Antibody variants against a HigA2-like helix-turn-helix protein

The starting design is an antibody Fv that sits on a mostly helical face of a HigA2-like helix-turn-helix domain-containing protein from Cyanophyceae. All structures and binding outcomes here are predictions from modelled interfaces, not measurements.

Target: MLDYTIISGNIFQDLGFANAEEKLAKVKLASVIADILEQQQITHQEAGEVLDLEVEKVNNLINGILKEFTIENLLSYLIKLGQNVEY

Starting design: VH: EVQLVQSGAEVKKPGASVKVSCKASGYTLLILYIHWVRQAPGQGLEWIGGIQPFSGNTYYRRKFQGRVTMTADTSTSTVYMELSSLRSEDTAVYYCARISPTPEASRGMLDYWGQGTLVTVSS VL: DVQVTQSPSSLSASVGDRVTITCRSSQSGKSPFGSDLLSWYLHKPGKAPQLLIYDASTRASGVPDRFSGSGSGTDFTLTISSLQPEDFATYYCLQKSIPSLTFGQGTKVEIK

Computed backbone of the complex, before any changes:
Amino acid sequence: MLDYTIISGNIFQDLGFANAEEKLAKVKLASVIADILEQQQITHQEAGEVLDLEVEKVNNLINGILKEFTIENLLSYLIKLGQNVEY
Amino acid sequence: EVQLVQSGAEVKKPGASVKVSCKASGYTLLILYIHWVRQAPGQGLEWIGGIQPFSGNTYYRRKFQGRVTMTADTSTSTVYMELSSLRSEDTAVYYCARISPTPEASRGMLDYWGQGTLVTVSS
Amino acid sequence: DVQVTQSPSSLSASVGDRVTITCRSSQSGKSPFGSDLLSWYLHKPGKAPQLLIYDASTRASGVPDRFSGSGSGTDFTLTISSLQPEDFATYYCLQKSIPSLTFGQGTKVEIK
Repeated sequence: MLDYTIISGNIFQDLGFANAEEKLAKVKLASVIADILEQQQITHQEAGEVLDLEVEKVNNLINGILKEFTIENLLSYLIKLGQNVEY
Repeated sequence: EVQLVQSGAEVKKPGASVKVSCKASGYTLLILYIHWVRQAPGQGLEWIGGIQPFSGNTYYRRKFQGRVTMTADTSTSTVYMELSSLRSEDTAVYYCARISPTPEASRGMLDYWGQGTLVTVSS
Repeated sequence: DVQVTQSPSSLSASVGDRVTITCRSSQSGKSPFGSDLLSWYLHKPGKAPQLLIYDASTRASGVPDRFSGSGSGTDFTLTISSLQPEDFATYYCLQKSIPSLTFGQGTKVEIK
């Protein structure tokens, strides 16, 4: 059994959740996506059109219900938002 | 069931500060913004600002810039609003409110509200 | 700052009346994709505000058909086609304009 050091900075890992690094990464990405939508005044329906997502899935993203999203999905949404938001 | 439970009423003197708490339950306090709105006696609703709990990112109405600070502690599911340099016109009921998570809601829709916290500023 | 002015500040009406409330903003609150980020709320003392209309004209789920919203840009209207006893309340428009949310001053609808 390897010695364990409690590593701060990941609440999921500190509590022993499986996939702690993935969960934290998803929350970080979803947080950034939500801030972009807020800062650019993009509605959930408009975000769905830009991201090719149903409105309900956008709502899940914004609510932090992330189990059906991959890190790759979330990264692709950031790219789409950067490409489709006008000045 | 989603609930926002606020701290109790406060009585303050002019020039003091007040810190109101808002504890969320029934959902994970992370990404959805929590907004603060107040209603002075005989007046309408007035938006103060909002915070994204996970990032700590904040927006403050310009009128309150420099006097308001919003913080969050996601480990206790609690957000805070602190208003400093209190004046008598800051007497109001202060509400926290969350963006609705429903599919038909647009950004900025506030449908879950705390019970309100009366802050009274008097000499 | 964005200023949002409702008209009238109050009105008296009877059950069955058609009621119209207007909301004017000093700046347009459109999204980059053209949506009007304007919503209407109903507020009764001791209760949380209730969302009626969002995106200027879209009725929230469970809101009766008698409520409708119209307008765009800076001028918006809430219409109650046939006032019911439960509709006596204060109504607010709310405009989102980054970084702020701005409420109108409210319109109190009272029984005549």

Binder residues are marked heavy or light, and numbering runs sequentially along each chain. Heavy CDR-H1 and CDR-H2 cover target L24, V27, A30, S31 and I62 and hydrogen-bond to target D35, while CDR-H3 reaches target E38, H44 and N59. Light CDR-L1 and CDR-L3 gather around the target's Q41 loop, with CDR-L1 extending to target E46 and V50. Each trial is compared with the reference, the best design so far, which is initially the starting design.

Trial 1. Q: Heavy T102 hydrogen-bonds through its backbone to target N59. True or false: T to D at heavy position 102 changes predicted binding very little. A: False; predicted binding deteriorates. No reliable pose emerges, so contacts cannot show why an acidic side chain does worse.

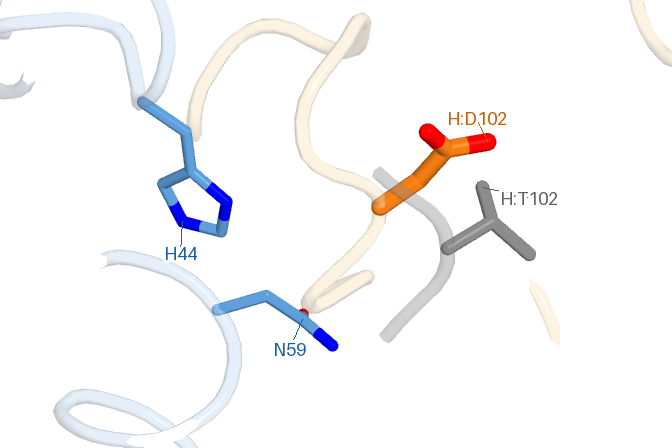
T to D at heavy position 102 near target H44 and N59, with the old side chain gray, the new one orange and target residues blue. Here and below, any dashes link polar atoms that lie close in one sampled model; the text counts only contacts that most of the models share.

Trial 2. Q: Heavy Y59 only grazes target D35, E38 and Q39. With Y to N at heavy position 59, would binding suffer? A: No, it is predicted to hold steady, and the reference stays. Asparagine hydrogen-bonds to target Q39, while light I98 loses its packing against target E38. The gain and loss may cancel.

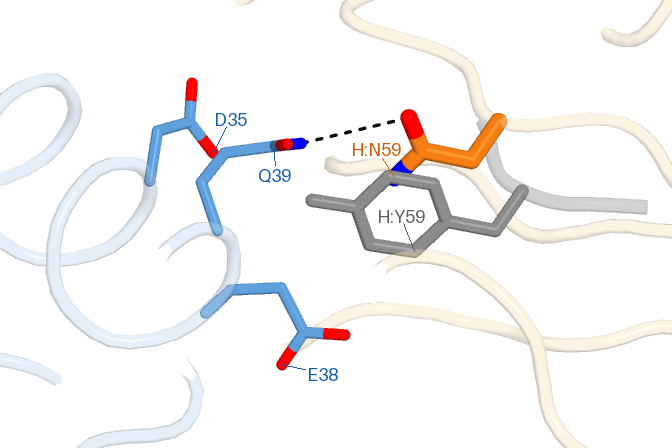
Y to N at heavy position 59, with target D35, E38 and Q39.

Trial 3. Q: Light L37 rests against target Q41. If we introduce L to N at light position 37, does binding go down? A: Yes, predicted binding drops. The variant's placement is uncertain, but polar asparagine may be a poorer packing surface for the glutamine.

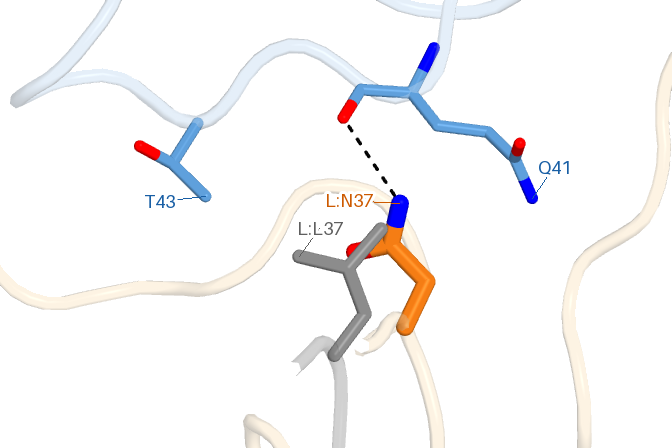
L to N at light position 37, with target Q41 and T43.

Trial 4. Q: Heavy P101 makes only slight contact with target N59 and N63. Is the variant with P to G at heavy position 101 worse at binding than the reference? A: Yes, it is predicted to be worse. There is no dependable pose to inspect, though glycine may loosen a loop that proline stiffens.

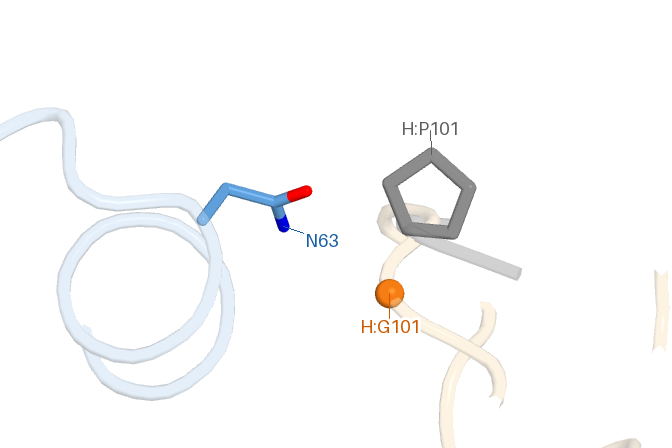
P to G at heavy position 101, with target N63.

Trial 5. Q: Light F33 lies against target I42, E46 and V50. Hypothetically, would F to I at light position 33 make binding worse or better? A: Worse, by prediction. The new contacts are uncertain, but a short, branched side chain probably cannot span the surface that the ring covers.

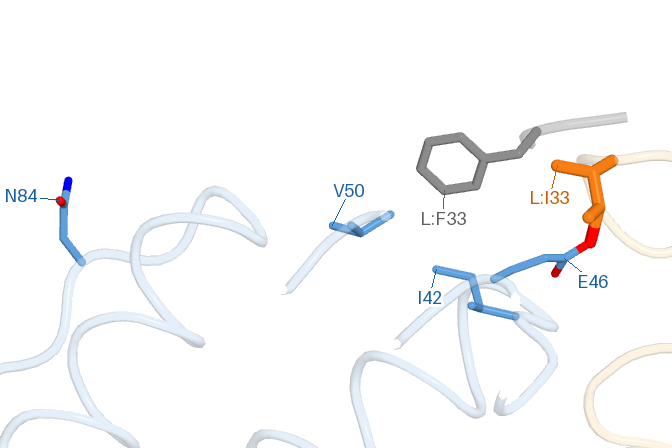
F to I at light position 33, with target I42, E46 and V50.

Trial 6. Q: Light S35 hydrogen-bonds to target E46 through both backbone and side chain. True or false: S to K at light position 35 changes predicted binding very little. A: True, and the reference stays. Lysine only brushes target Q45 and E46, forming no salt bridge. Both hydrogen bonds go and several other contacts shift, which suggests that these bonds are dispensable.

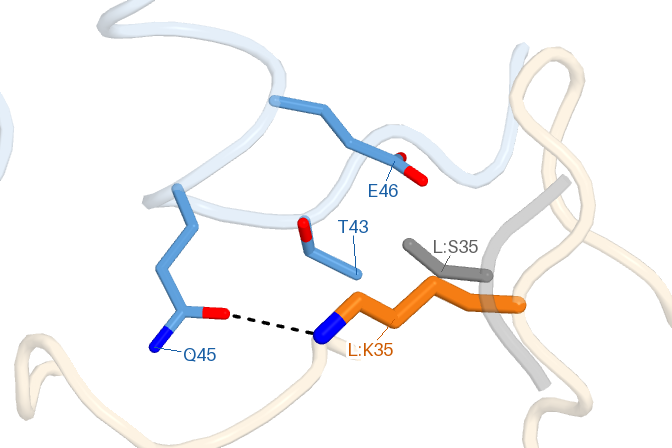
S to K at light position 35, with target T43, Q45 and E46.

Trial 7. Q: Heavy I31 packs against target A30, S31 and I62, and light S35 bonds to target E46. With I to L at heavy position 31 and S to I at light position 35, would binding suffer? A: No, predicted binding improves greatly, and this variant becomes the reference. Leucine meets the same target residues, while the new isoleucine only skims target T43 and E46. Among other shifts, the backbones of light K30 and F33 gain hydrogen bonds to target Q41 and E46, respectively. CDR-L1 may settle better, but this trial cannot divide the credit between the replacements.

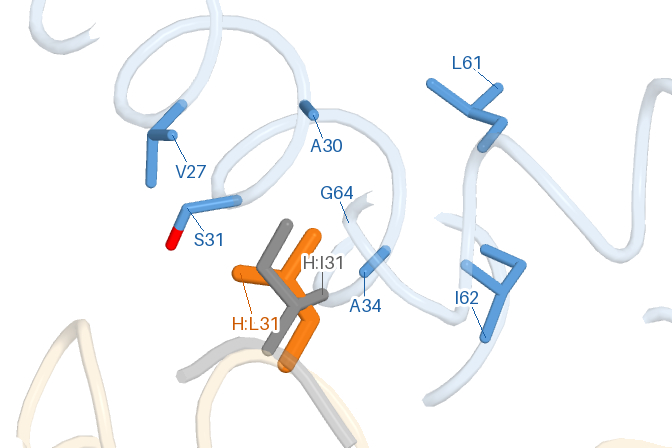
I to L at heavy position 31, with target A30, S31, I62 and their neighbours.

Trial 8. Q: Light P32 sits against target Q40 and I42. If we introduce P to L at light position 32, does binding go down? A: No, predicted binding goes up, giving a new reference. Leucine still contacts target I42, and its backbone hydrogen-bonds to the backbone of target Q41 and to target E46. Removing proline's ring frees a backbone NH and relaxes the chain, which plausibly allows this pairing.

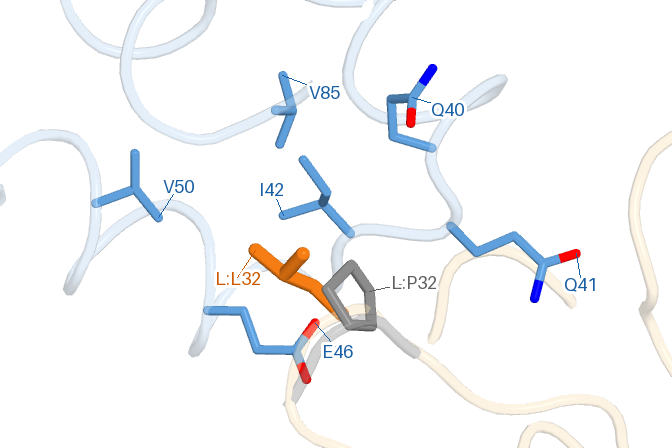
P to L at light position 32, with target Q40, Q41, I42 and E46.

Trial 9. Q: Heavy S100 scarcely reaches target H44, and light S31 hydrogen-bonds to target E46. Is the variant with S to G at heavy position 100 and S to N at light position 31 worse at binding than the reference? A: Yes, it is predicted to be far worse. Glycine has no stable target contact. Asparagine keeps the bond to target E46 and engages the backbone of target Q41, but light K30 and L32 lose their bonds to that glutamine. Asparagine may displace its neighbours, although a looser CDR-H3 could also be responsible.

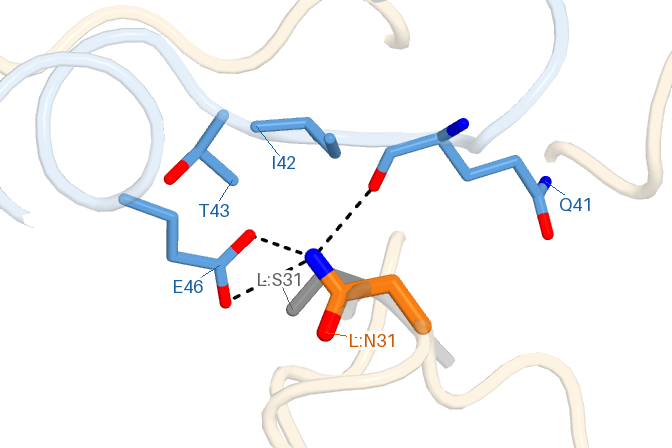
S to N at light position 31, with target Q41, I42, T43 and E46.

Trial 10. Q: In the reference, light S31 still bonds to target E46. Hypothetically, would S to G at light position 31 make binding worse or better? A: Far worse, by prediction. Glycine loses the bond and hardly meets target Q41 or E46, and contacts gained elsewhere do not compensate. Serine probably anchors the loop while being small enough to leave its neighbours undisturbed.

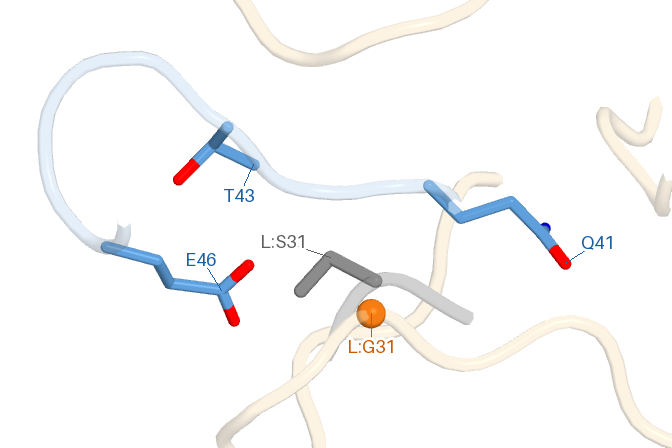
S to G at light position 31, with target Q41, T43 and E46.

Trial 11. Q: Heavy L31 covers target A30, S31 and I62. True or false: L to I at heavy position 31 changes predicted binding very little. A: False; predicted binding deteriorates. Isoleucine keeps target A30 and S31 but loses target I62. This reversal isolates half of trial 7 and shows that leucine contributes. Since isoleucine does reach target I62 in the starting design, leucine's advantage may be a steadier fit from branching farther from the backbone.

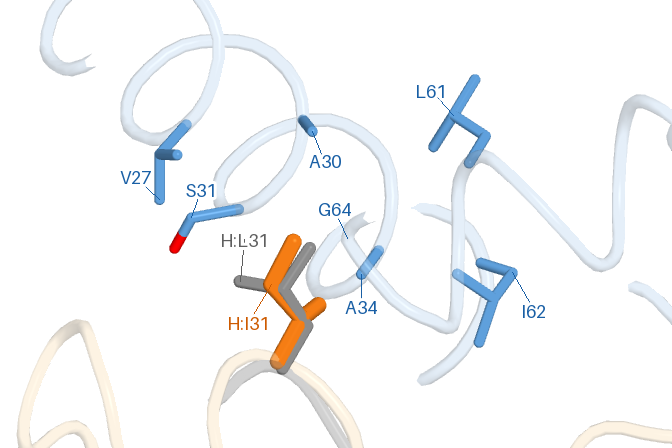
L to I at heavy position 31, with target A30, S31, I62 and their neighbours.

Trial 12. Q: Light I35 skims target T43 and E46, and light L37 rests on target Q41. With I to K at light position 35 and L to Y at light position 37, would binding suffer? A: Yes, predicted binding suffers greatly. Lysine hardly reaches target E46, while tyrosine packs against target Q41 and bonds to the backbones of target Q41 and I42. These contacts do not explain the loss. Lysine is tolerated on the earlier reference in trial 6, casting suspicion on tyrosine's bulk, but losing isoleucine may matter too.

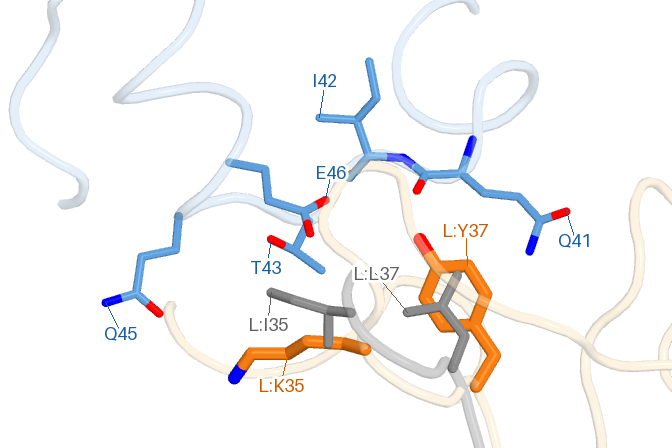
L to Y at light position 37 and I to K at light position 35, with target Q41, I42, T43 and E46.

Trial 13. Q: Heavy Q52 hydrogen-bonds to target D35 and to both backbone and side chain of target S31. If we introduce Q to T at heavy position 52, does binding go down? A: Yes, it is predicted to drop. Threonine merely grazes target D35, and heavy Y33 also loses its bond to that aspartate. Threonine is probably too short to sustain this polar network.

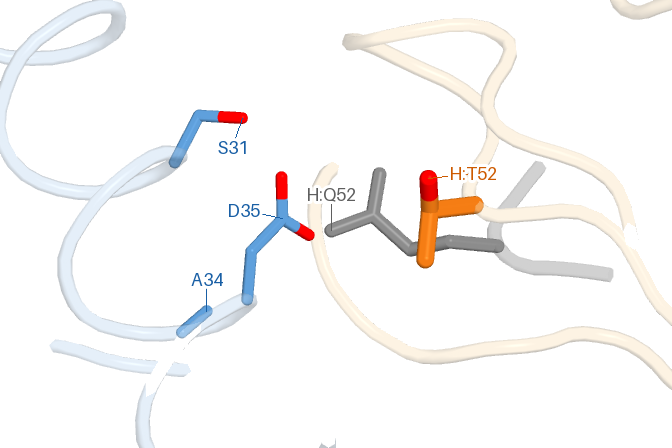
Q to T at heavy position 52, with target S31, A34 and D35.

Trial 14. Q: The backbone of heavy T102 now bonds to target H44. Is the variant with T to S at heavy position 102 worse at binding than the reference? A: No, their predicted binding is comparable, and threonine stays. Serine keeps the backbone bond. The methyl group seems unnecessary, although trial 1 suggests that the side chain should remain neutral.

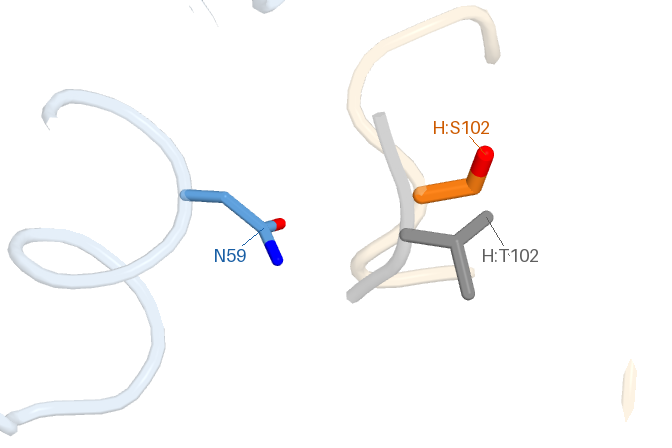
T to S at heavy position 102, with target N59.

Trial 15. Q: Light G29 and G34 have only glancing contacts, with target Q41 and E46 respectively. Hypothetically, would G to D at light position 29 together with G to A at light position 34 make binding worse or better? A: Far worse, by prediction. Both contacts remain marginal, while heavy Y33 and Y59 lose their packing against target E38. The local contacts explain little; either glycine may permit a bend that CDR-L1 needs.

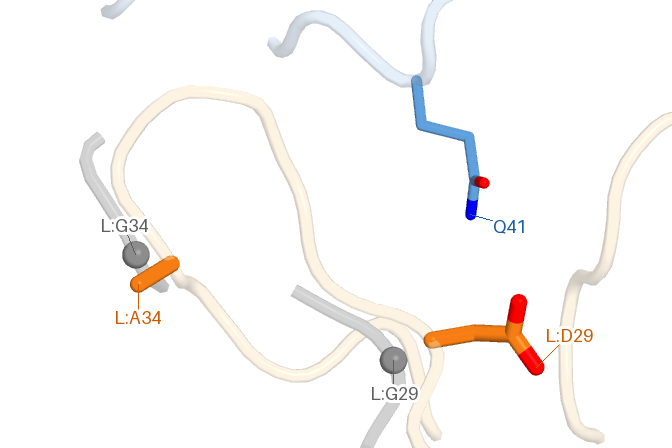
G to D at light position 29 and G to A at light position 34, with target Q41.

Trial 16. Q: Heavy Q52 bridges target S31 and D35. True or false: Q to N at heavy position 52 changes predicted binding very little. A: False; predicted binding deteriorates. Asparagine bonds to both side chains but misses the backbone of target S31. In this reference, the shorter amide seems to lack the reach.

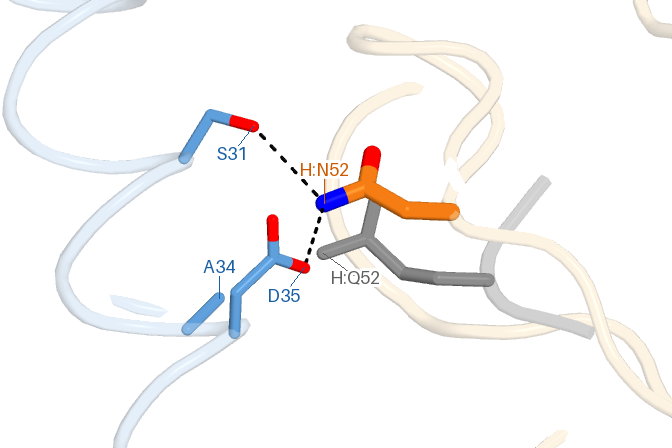
Q to N at heavy position 52, with target S31, A34 and D35.

Trial 17. Q: Heavy R107 forms a salt bridge with target E38. With R to P at heavy position 107, would binding suffer? A: No, predicted binding improves, and this variant becomes the reference. Proline nestles against target Q41, I42 and T43. Target E38 loses its salt bridges to heavy R107 and light K96 but gains a hydrogen bond from heavy H35, and the backbone of heavy P101 bonds to target N63. Compact packing and a stiffer loop may outweigh the lost charge pairs.

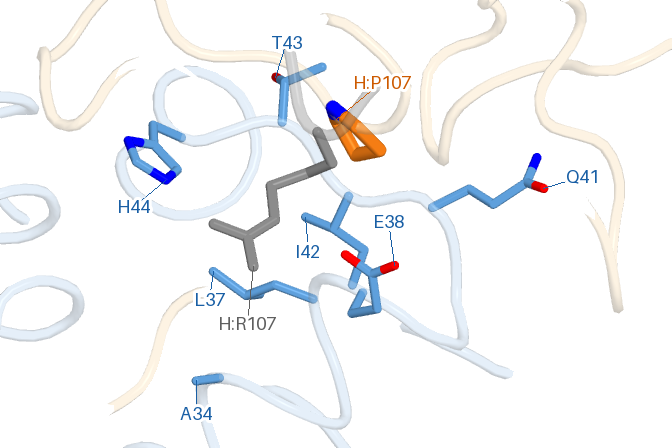
R to P at heavy position 107, with target E38, Q41, I42, T43 and their neighbours.

Trial 18. Q: Heavy Q52 now packs against target S31 and bonds to its backbone and to target D35. If we introduce Q to N at heavy position 52 on this reference, does binding go down? A: No, it is predicted to hold steady, and glutamine stays. Asparagine bonds to both target side chains and, unlike in trial 16, to the backbone of target S31. Heavy P107 may shift the fit enough for the shorter amide to reach.

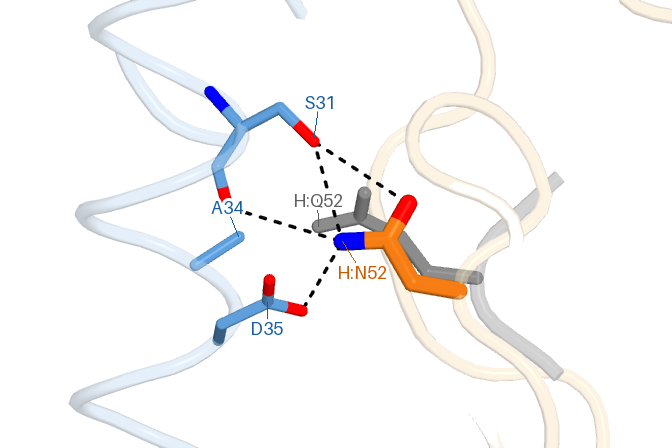
Q to N at heavy position 52, with target S31, A34 and D35.

The best design overall is the variant from trial 17, predicted to bind far better than the start, with a confidently modelled interface. It carries I to L at heavy position 31, R to P at heavy position 107, P to L at light position 32 and S to I at light position 35.

Final design: VH: EVQLVQSGAEVKKPGASVKVSCKASGYTLLLLYIHWVRQAPGQGLEWIGGIQPFSGNTYYRRKFQGRVTMTADTSTSTVYMELSSLRSEDTAVYYCARISPTPEASPGMLDYWGQGTLVTVSS VL: DVQVTQSPSSLSASVGDRVTITCRSSQSGKSLFGIDLLSWYLHKPGKAPQLLIYDASTRASGVPDRFSGSGSGTDFTLTISSLQPEDFATYYCLQKSIPSLTFGQGTKVEIK

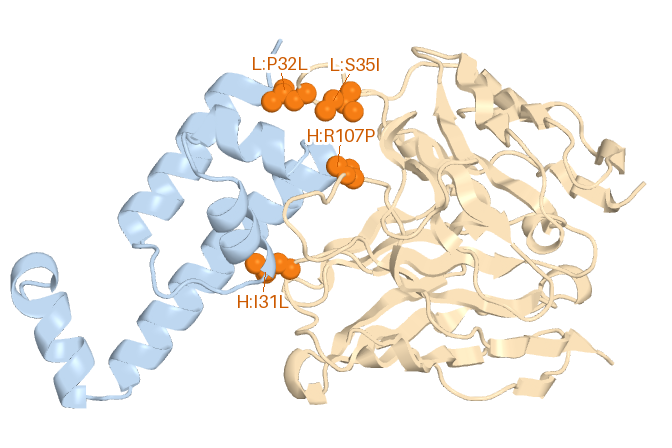
The whole final complex, with the target pale blue, the binder pale orange and side chains that differ from the start as orange spheres.

What does this target want from a binder? Over target V27, A30 and I62, the predictions favor nonpolar cover, with leucine over isoleucine at heavy 31, alongside the untested heavy L32 and F54. Beside target D35, they favor an amide at heavy 52 that also reaches the backbone of target S31. In CDR-H3, they favor proline at heavy 101, a small neutral hydroxyl side chain at heavy 102, and proline over arginine at heavy 107, against the target's Q41 to T43 loop.

Along target Q41 to V50, the predictions favor a CDR-L1 that can hydrogen-bond through its backbone, with serine at light 31 for target E46, leucine at light 32 and 37, and phenylalanine at light 33. Light 35 appears more tolerant. They disfavor glycine at light 31 or heavy 101, aspartate at heavy 102, threonine at heavy 52, isoleucine at light 33, asparagine at light 37, and replacing light G29 and G34 together. Overall, predicted binding seems to depend more on loop shape and close fit than on extra side-chain hydrogen bonds or salt bridges.